Side-chain replacements in a minibinder against a gammaproteobacterial nucleotidyltransferase family protein

Target sequence: MVDLIRKDPIRLEALECVYQLELPQCYIGAGFVRNLVWDSLHHNVKLTPLNDIDVIFFDADRLDSDYEKSLELKLSEQMPQLNWQVKNQAKMHLQNGDNPYQSTLDAMSYWPEKETAVAVRKVEHDRYECISAFGFESLFQGFITHNP

Starting sequence of the 70-residue binder: SDEEYEKRAESLIKNGKFEEALSLIRKLIKEGYFSVSGKYLVELFKNAKSKEEKKKTDDAFEEFLLELFN

The site on the target combined hydrophobic helical residues, among them Leu36, Val37, Leu41, Phe136 and Phe140, with a strand bearing Tyr128 to Cys130 and the N-terminal segment around Arg6. The starting binder, the first incumbent, met it mainly through its third and fourth helices. All structures and effects on binding described here were computed, and none was measured.

1. L68D replaced a leucine near the end of the binder's fourth helix that lay against target Leu36, Val37 and Ser40 and shared a backbone hydrogen bond with Lys7. The replacement was predicted to be strongly deleterious. The mutant could not be placed reliably on the target, probably because burying a carboxylate among aliphatic side chains is costly.

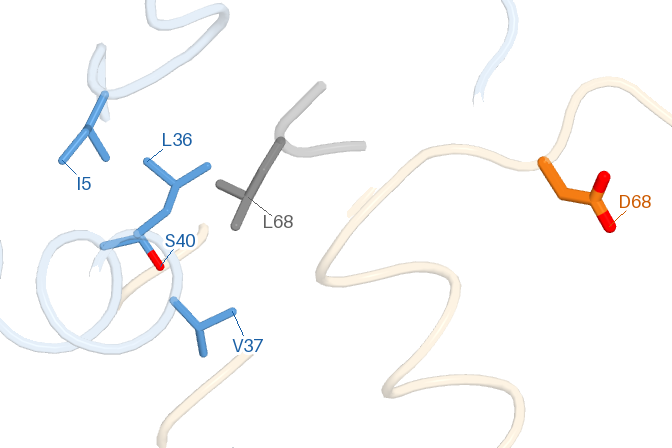
L68D overlaid on the incumbent's pose, with the old side chain gray, the new one orange and target Ile5, Leu36, Val37 and Ser40 blue. Each close-up shows one of several predicted models, with close polar atoms joined by dashes; a bond that most other predictions lack is treated as absent in the text.

2. D58T altered a fourth-helix aspartate that touched target Gly135 and Phe136 and hydrogen-bonded to the backbone of Phe136 and Glu137. A much weaker binder was expected, and no dependable binding mode emerged. The carboxylate's backbone hydrogen bonds may have outweighed any repulsion from nearby target Glu137.

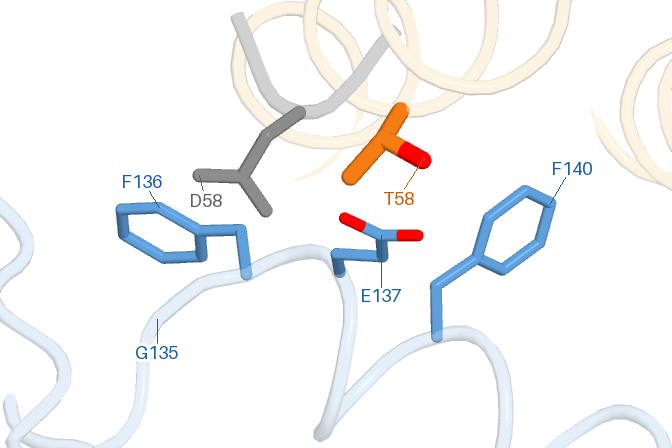
D58T beside target Gly135, Phe136, Glu137 and Phe140.

3. V42M lengthened a third-helix side chain that rested on target Phe140 and Ile144. It was predicted to be neutral and was not retained. Methionine kept both partners, suggesting room for a flexible hydrophobic residue, although binder Asp2, Gly32 and Lys39 lost contacts elsewhere.

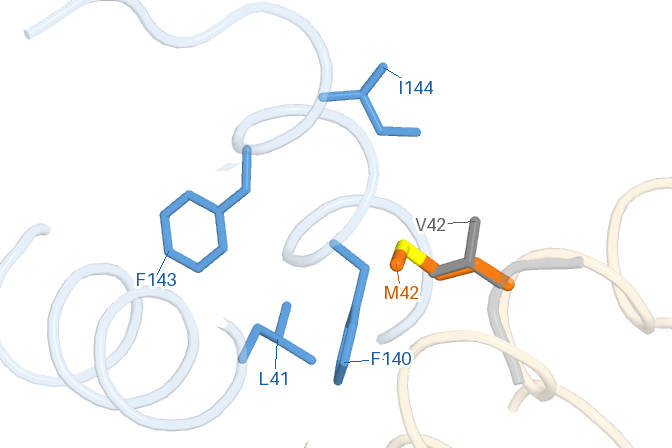
V42M with target Leu41, Phe140, Phe143 and Ile144.

4. K46N exchanged a third-helix lysine that leaned on target Ile144. The predicted effect was neutral, leaving the incumbent in place. Asparagine hydrogen-bonded to target Gln141 instead, and several other contacts shifted, so gains and losses may have balanced.

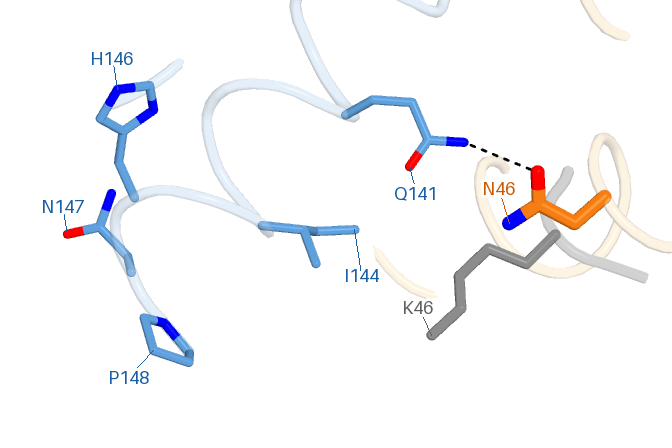
K46N near target Gln141, Ile144, His146, Asn147 and Pro148.

5. F34L removed a third-helix ring that contacted target Asp3 and Arg6, at a position whose backbone also hydrogen-bonded to Asp3. This mutant was expected to be a weaker binder. Leucine touched only target Ile5, and although binder Ser35 gained a hydrogen bond to target Asp3, binder Gly32, Lys39 and Lys46 lost contacts. The broader ring probably supported the target's N-terminal segment better.

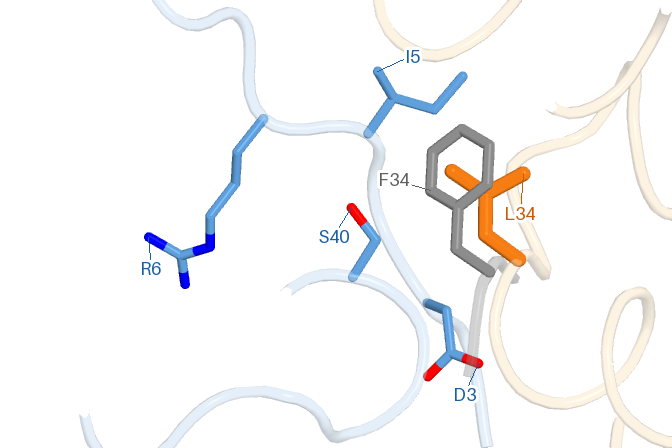
F34L among target Asp3, Ile5, Arg6 and Ser40.

6. L66R introduced a charge where a fourth-helix leucine covered the target strand at Tyr128, Glu129 and Cys130. The change was predicted to be deleterious. No well-defined complex was obtained, which suggested that any attraction to target Glu129 could not make up for leucine's nonpolar packing.

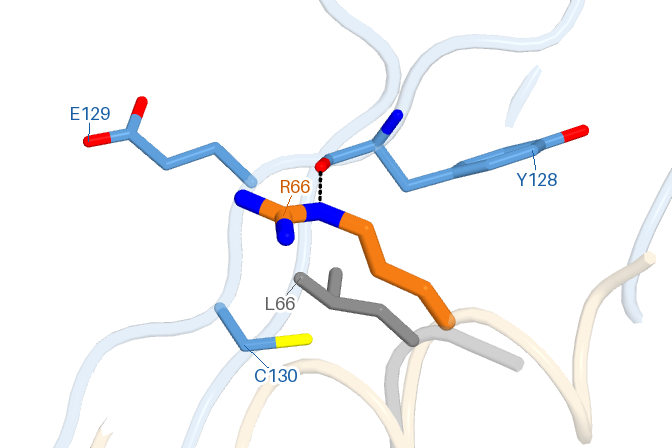
L66R opposite target Tyr128, Glu129 and Cys130.

7. L66F put an aromatic ring in place of the same strand-facing leucine. Weaker binding was again expected, and the mutant's placement was uncertain. Hydrophobicity alone was apparently insufficient, with leucine's size and shape also mattering.

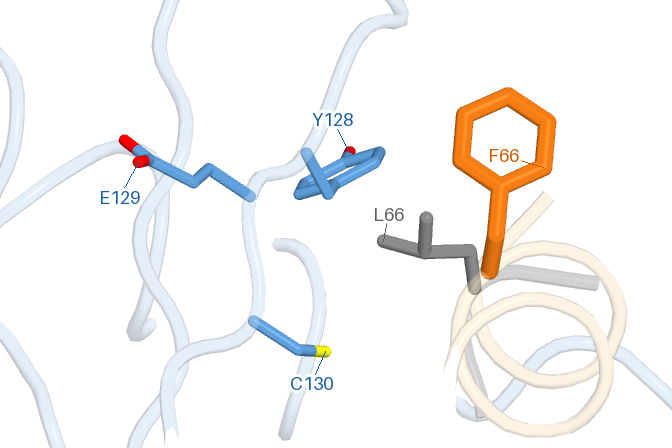
L66F alongside target Tyr128, Glu129 and Cys130.

8. F64H replaced a fourth-helix phenylalanine that sat against target Leu41 and Phe140. It was predicted to be strongly beneficial, and the mutant became the incumbent. Histidine kept only the Phe140 contact, while binder Ser35 now packed against target Leu41 and binder Phe34 reached target Ile5 and Ser40. Binder Lys39, Lys46 and Phe69 lost contact with target Phe143, Ile144 and Arg11, respectively. The smaller, more polar ring may have let the start of the third helix settle closer, though the contacts did not clearly explain so large a gain.

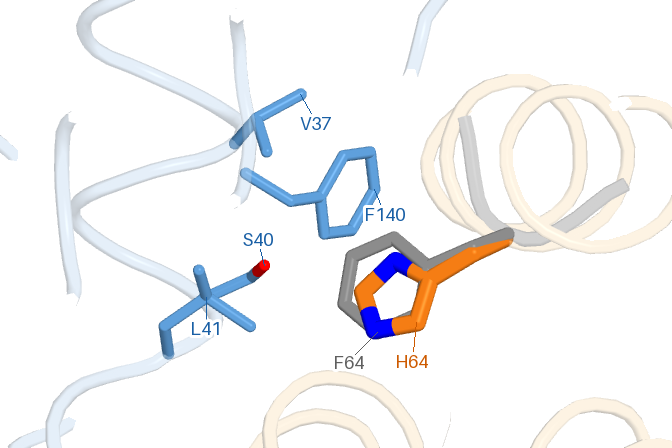
F64H with target Val37, Ser40, Leu41 and Phe140.

9. V42R changed the third-helix valine, which in the new incumbent touched target Phe140, Gln141 and Ile144. The mutant was expected to be a far weaker binder. Arginine still reached Phe140 and Ile144, and binder Phe69 added contacts with target Arg11 and Phe32. Contacts thus explained little, and the penalty may have come from desolvating a charge beside hydrophobic residues, a cost methionine had avoided.

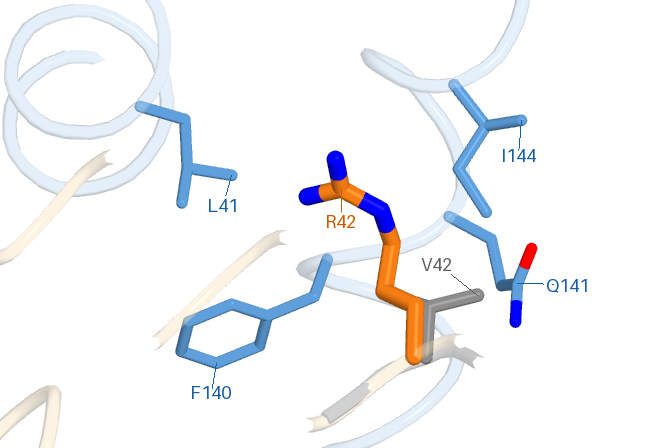
V42R near target Leu41, Phe140, Gln141 and Ile144.

10. L65I substituted an isomer for the fourth-helix leucine lodged among target Val33, Val37, Cys130 and Phe136. Predicted to be beneficial, it was carried forward together with F64H. Isoleucine traded target Val33 for Phe140 and kept the other partners. Binder Phe69 regained target Arg11, while binder Asp58 lost target Gly135. Branching nearer the backbone probably fitted this hydrophobic surface better.

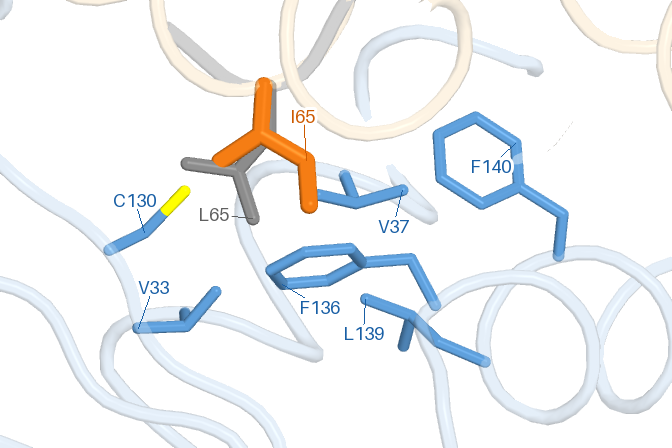
L65I among target Val33, Val37, Cys130, Phe136, Leu139 and Phe140.

11. S35A removed a third-helix hydroxyl that hydrogen-bonded to the backbone of target Leu41; the serine also packed against that residue and shared a backbone hydrogen bond with target Ser40. The replacement was predicted to be neutral and was set aside. Alanine preserved the latter interactions and touched target His43, implying that the hydroxyl was dispensable.

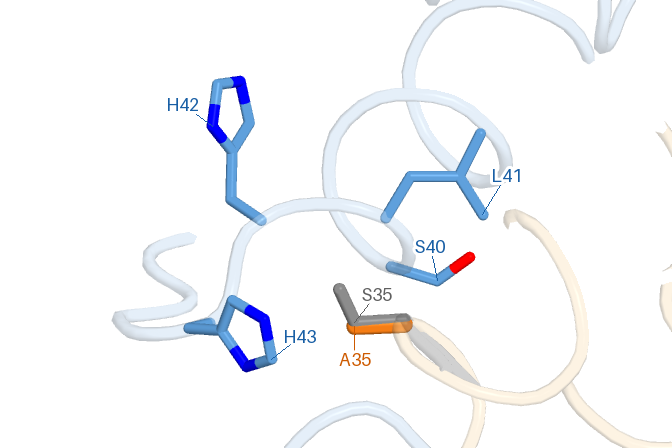
S35A beside target Ser40, Leu41, His42 and His43.

12. D2E extended a first-helix aspartate that only grazed target His43. Binding was expected to be about the same, so the incumbent stood. Glutamate formed a hydrogen bond to His43, but such a peripheral bond presumably offered little over hydration.

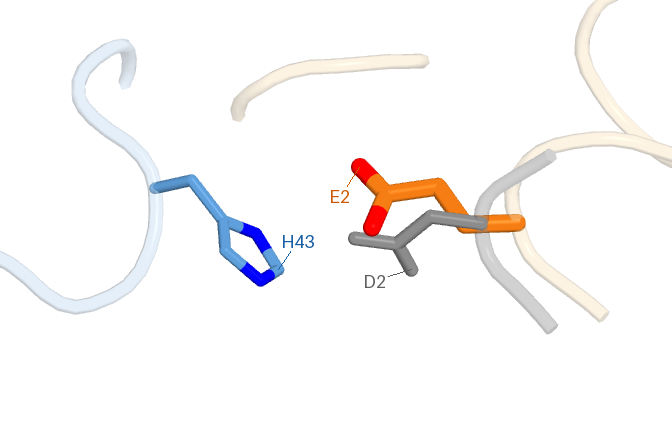
D2E with target His43.

13. L24F enlarged a second-helix residue that had no persistent contact with the target. This replacement was also predicted to be neutral and was not adopted. Phenylalanine likewise stayed off the interface, and the fold apparently accommodated it.

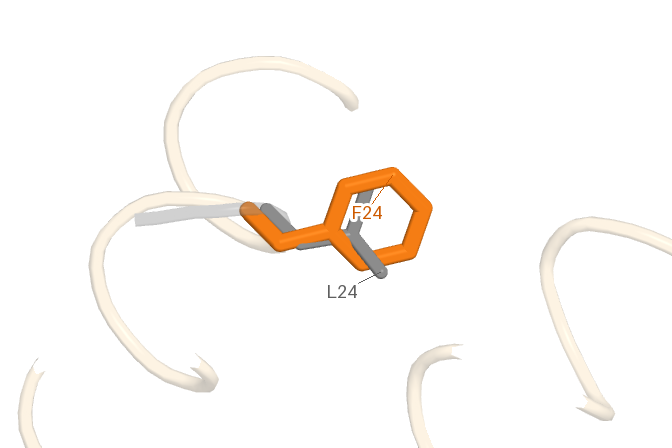
L24F, with no target residue near enough to draw.

14. L66K placed lysine at the binder position where leucine still covered target Tyr128, Glu129 and Cys130. A weaker binder than the incumbent was expected. Lysine scarcely reached these residues, and binder Phe34 lost target Ile5. As with arginine and phenylalanine, the likely cause was the loss of leucine's close fit to the strand.

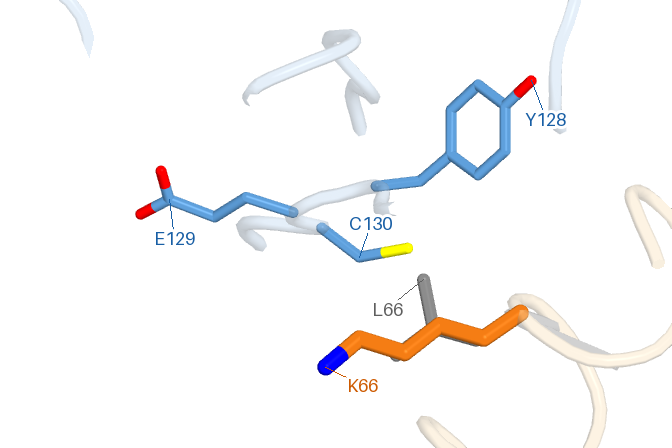
L66K facing target Tyr128, Glu129 and Cys130.

15. Y40E replaced a third-helix tyrosine that made no lasting contact with the target. It was predicted to be strongly deleterious, and the model gave no trustworthy bound arrangement. Interface contacts did not account for this; the tyrosine may instead have stabilized the binder's own fold.

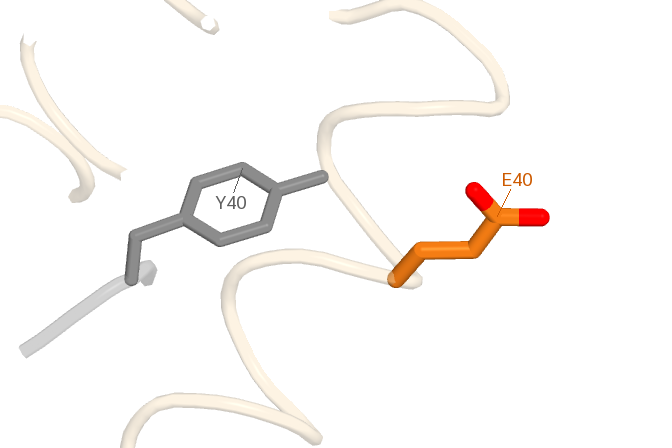
Y40E overlaid on the incumbent's pose, with no target residue close enough to show.

16. K30D reversed the charge of a second-helix lysine whose backbone hydrogen-bonded to target Arg6. The mutant was expected to bind more weakly. Aspartate held no consistent target contact, binder Phe34 lost target Ile5, and binder Ser35 exchanged its backbone bond with target Ser40 for a hydrogen bond to His43. Binder Asp58 regained target Gly135. Because the original bond involved the binder's backbone, the replacement probably acted indirectly, by shifting the end of the second helix.

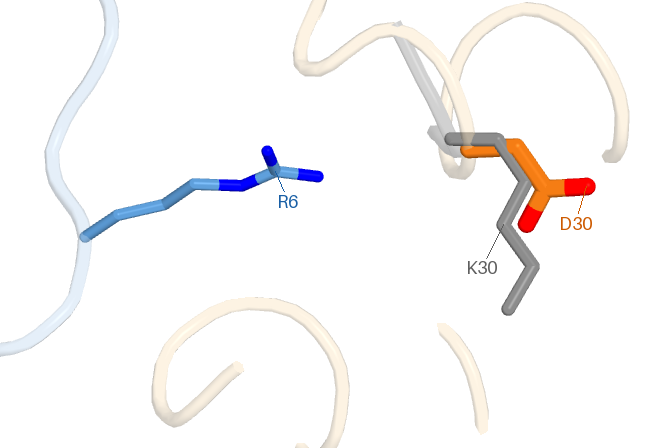
K30D near target Arg6.

The best design carried F64H and L65I and was expected to be a much stronger binder than the starting one, with a confidently modelled interface.

Final sequence: SDEEYEKRAESLIKNGKFEEALSLIRKLIKEGYFSVSGKYLVELFKNAKSKEEKKKTDDAFEEHILELFN

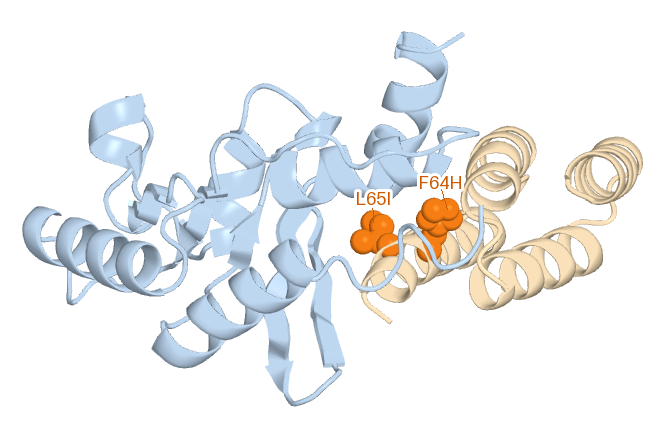
The final complex, with the target pale blue, the binder pale orange and the side chains changed by F64H and L65I as orange spheres.

Overall, the predictions favored a binder whose fourth helix presented closely fitted nonpolar side chains: Ile65 against target Val37, Phe136 and Phe140, Leu66 on the target strand, and Leu68 against target Leu36 and Val37. They also favored Asp58 for bonding to the target backbone, and histidine over phenylalanine at position 64. Binder Phe61 and Phe69 supplied aromatic packing and Glu67 formed a salt bridge with target Arg6, but none of these was varied. On the third helix, the predictions preferred phenylalanine to leucine at 34, an uncharged hydrophobic residue at 42, and retention of Tyr40 despite its lack of target contacts. Binder positions 2, 24, 35 and 46 tolerated the replacements tried, without gain. The changes to avoid were charged residues at 40, 42, 66 and 68, an aromatic ring at 66, threonine at 58 and aspartate at 30.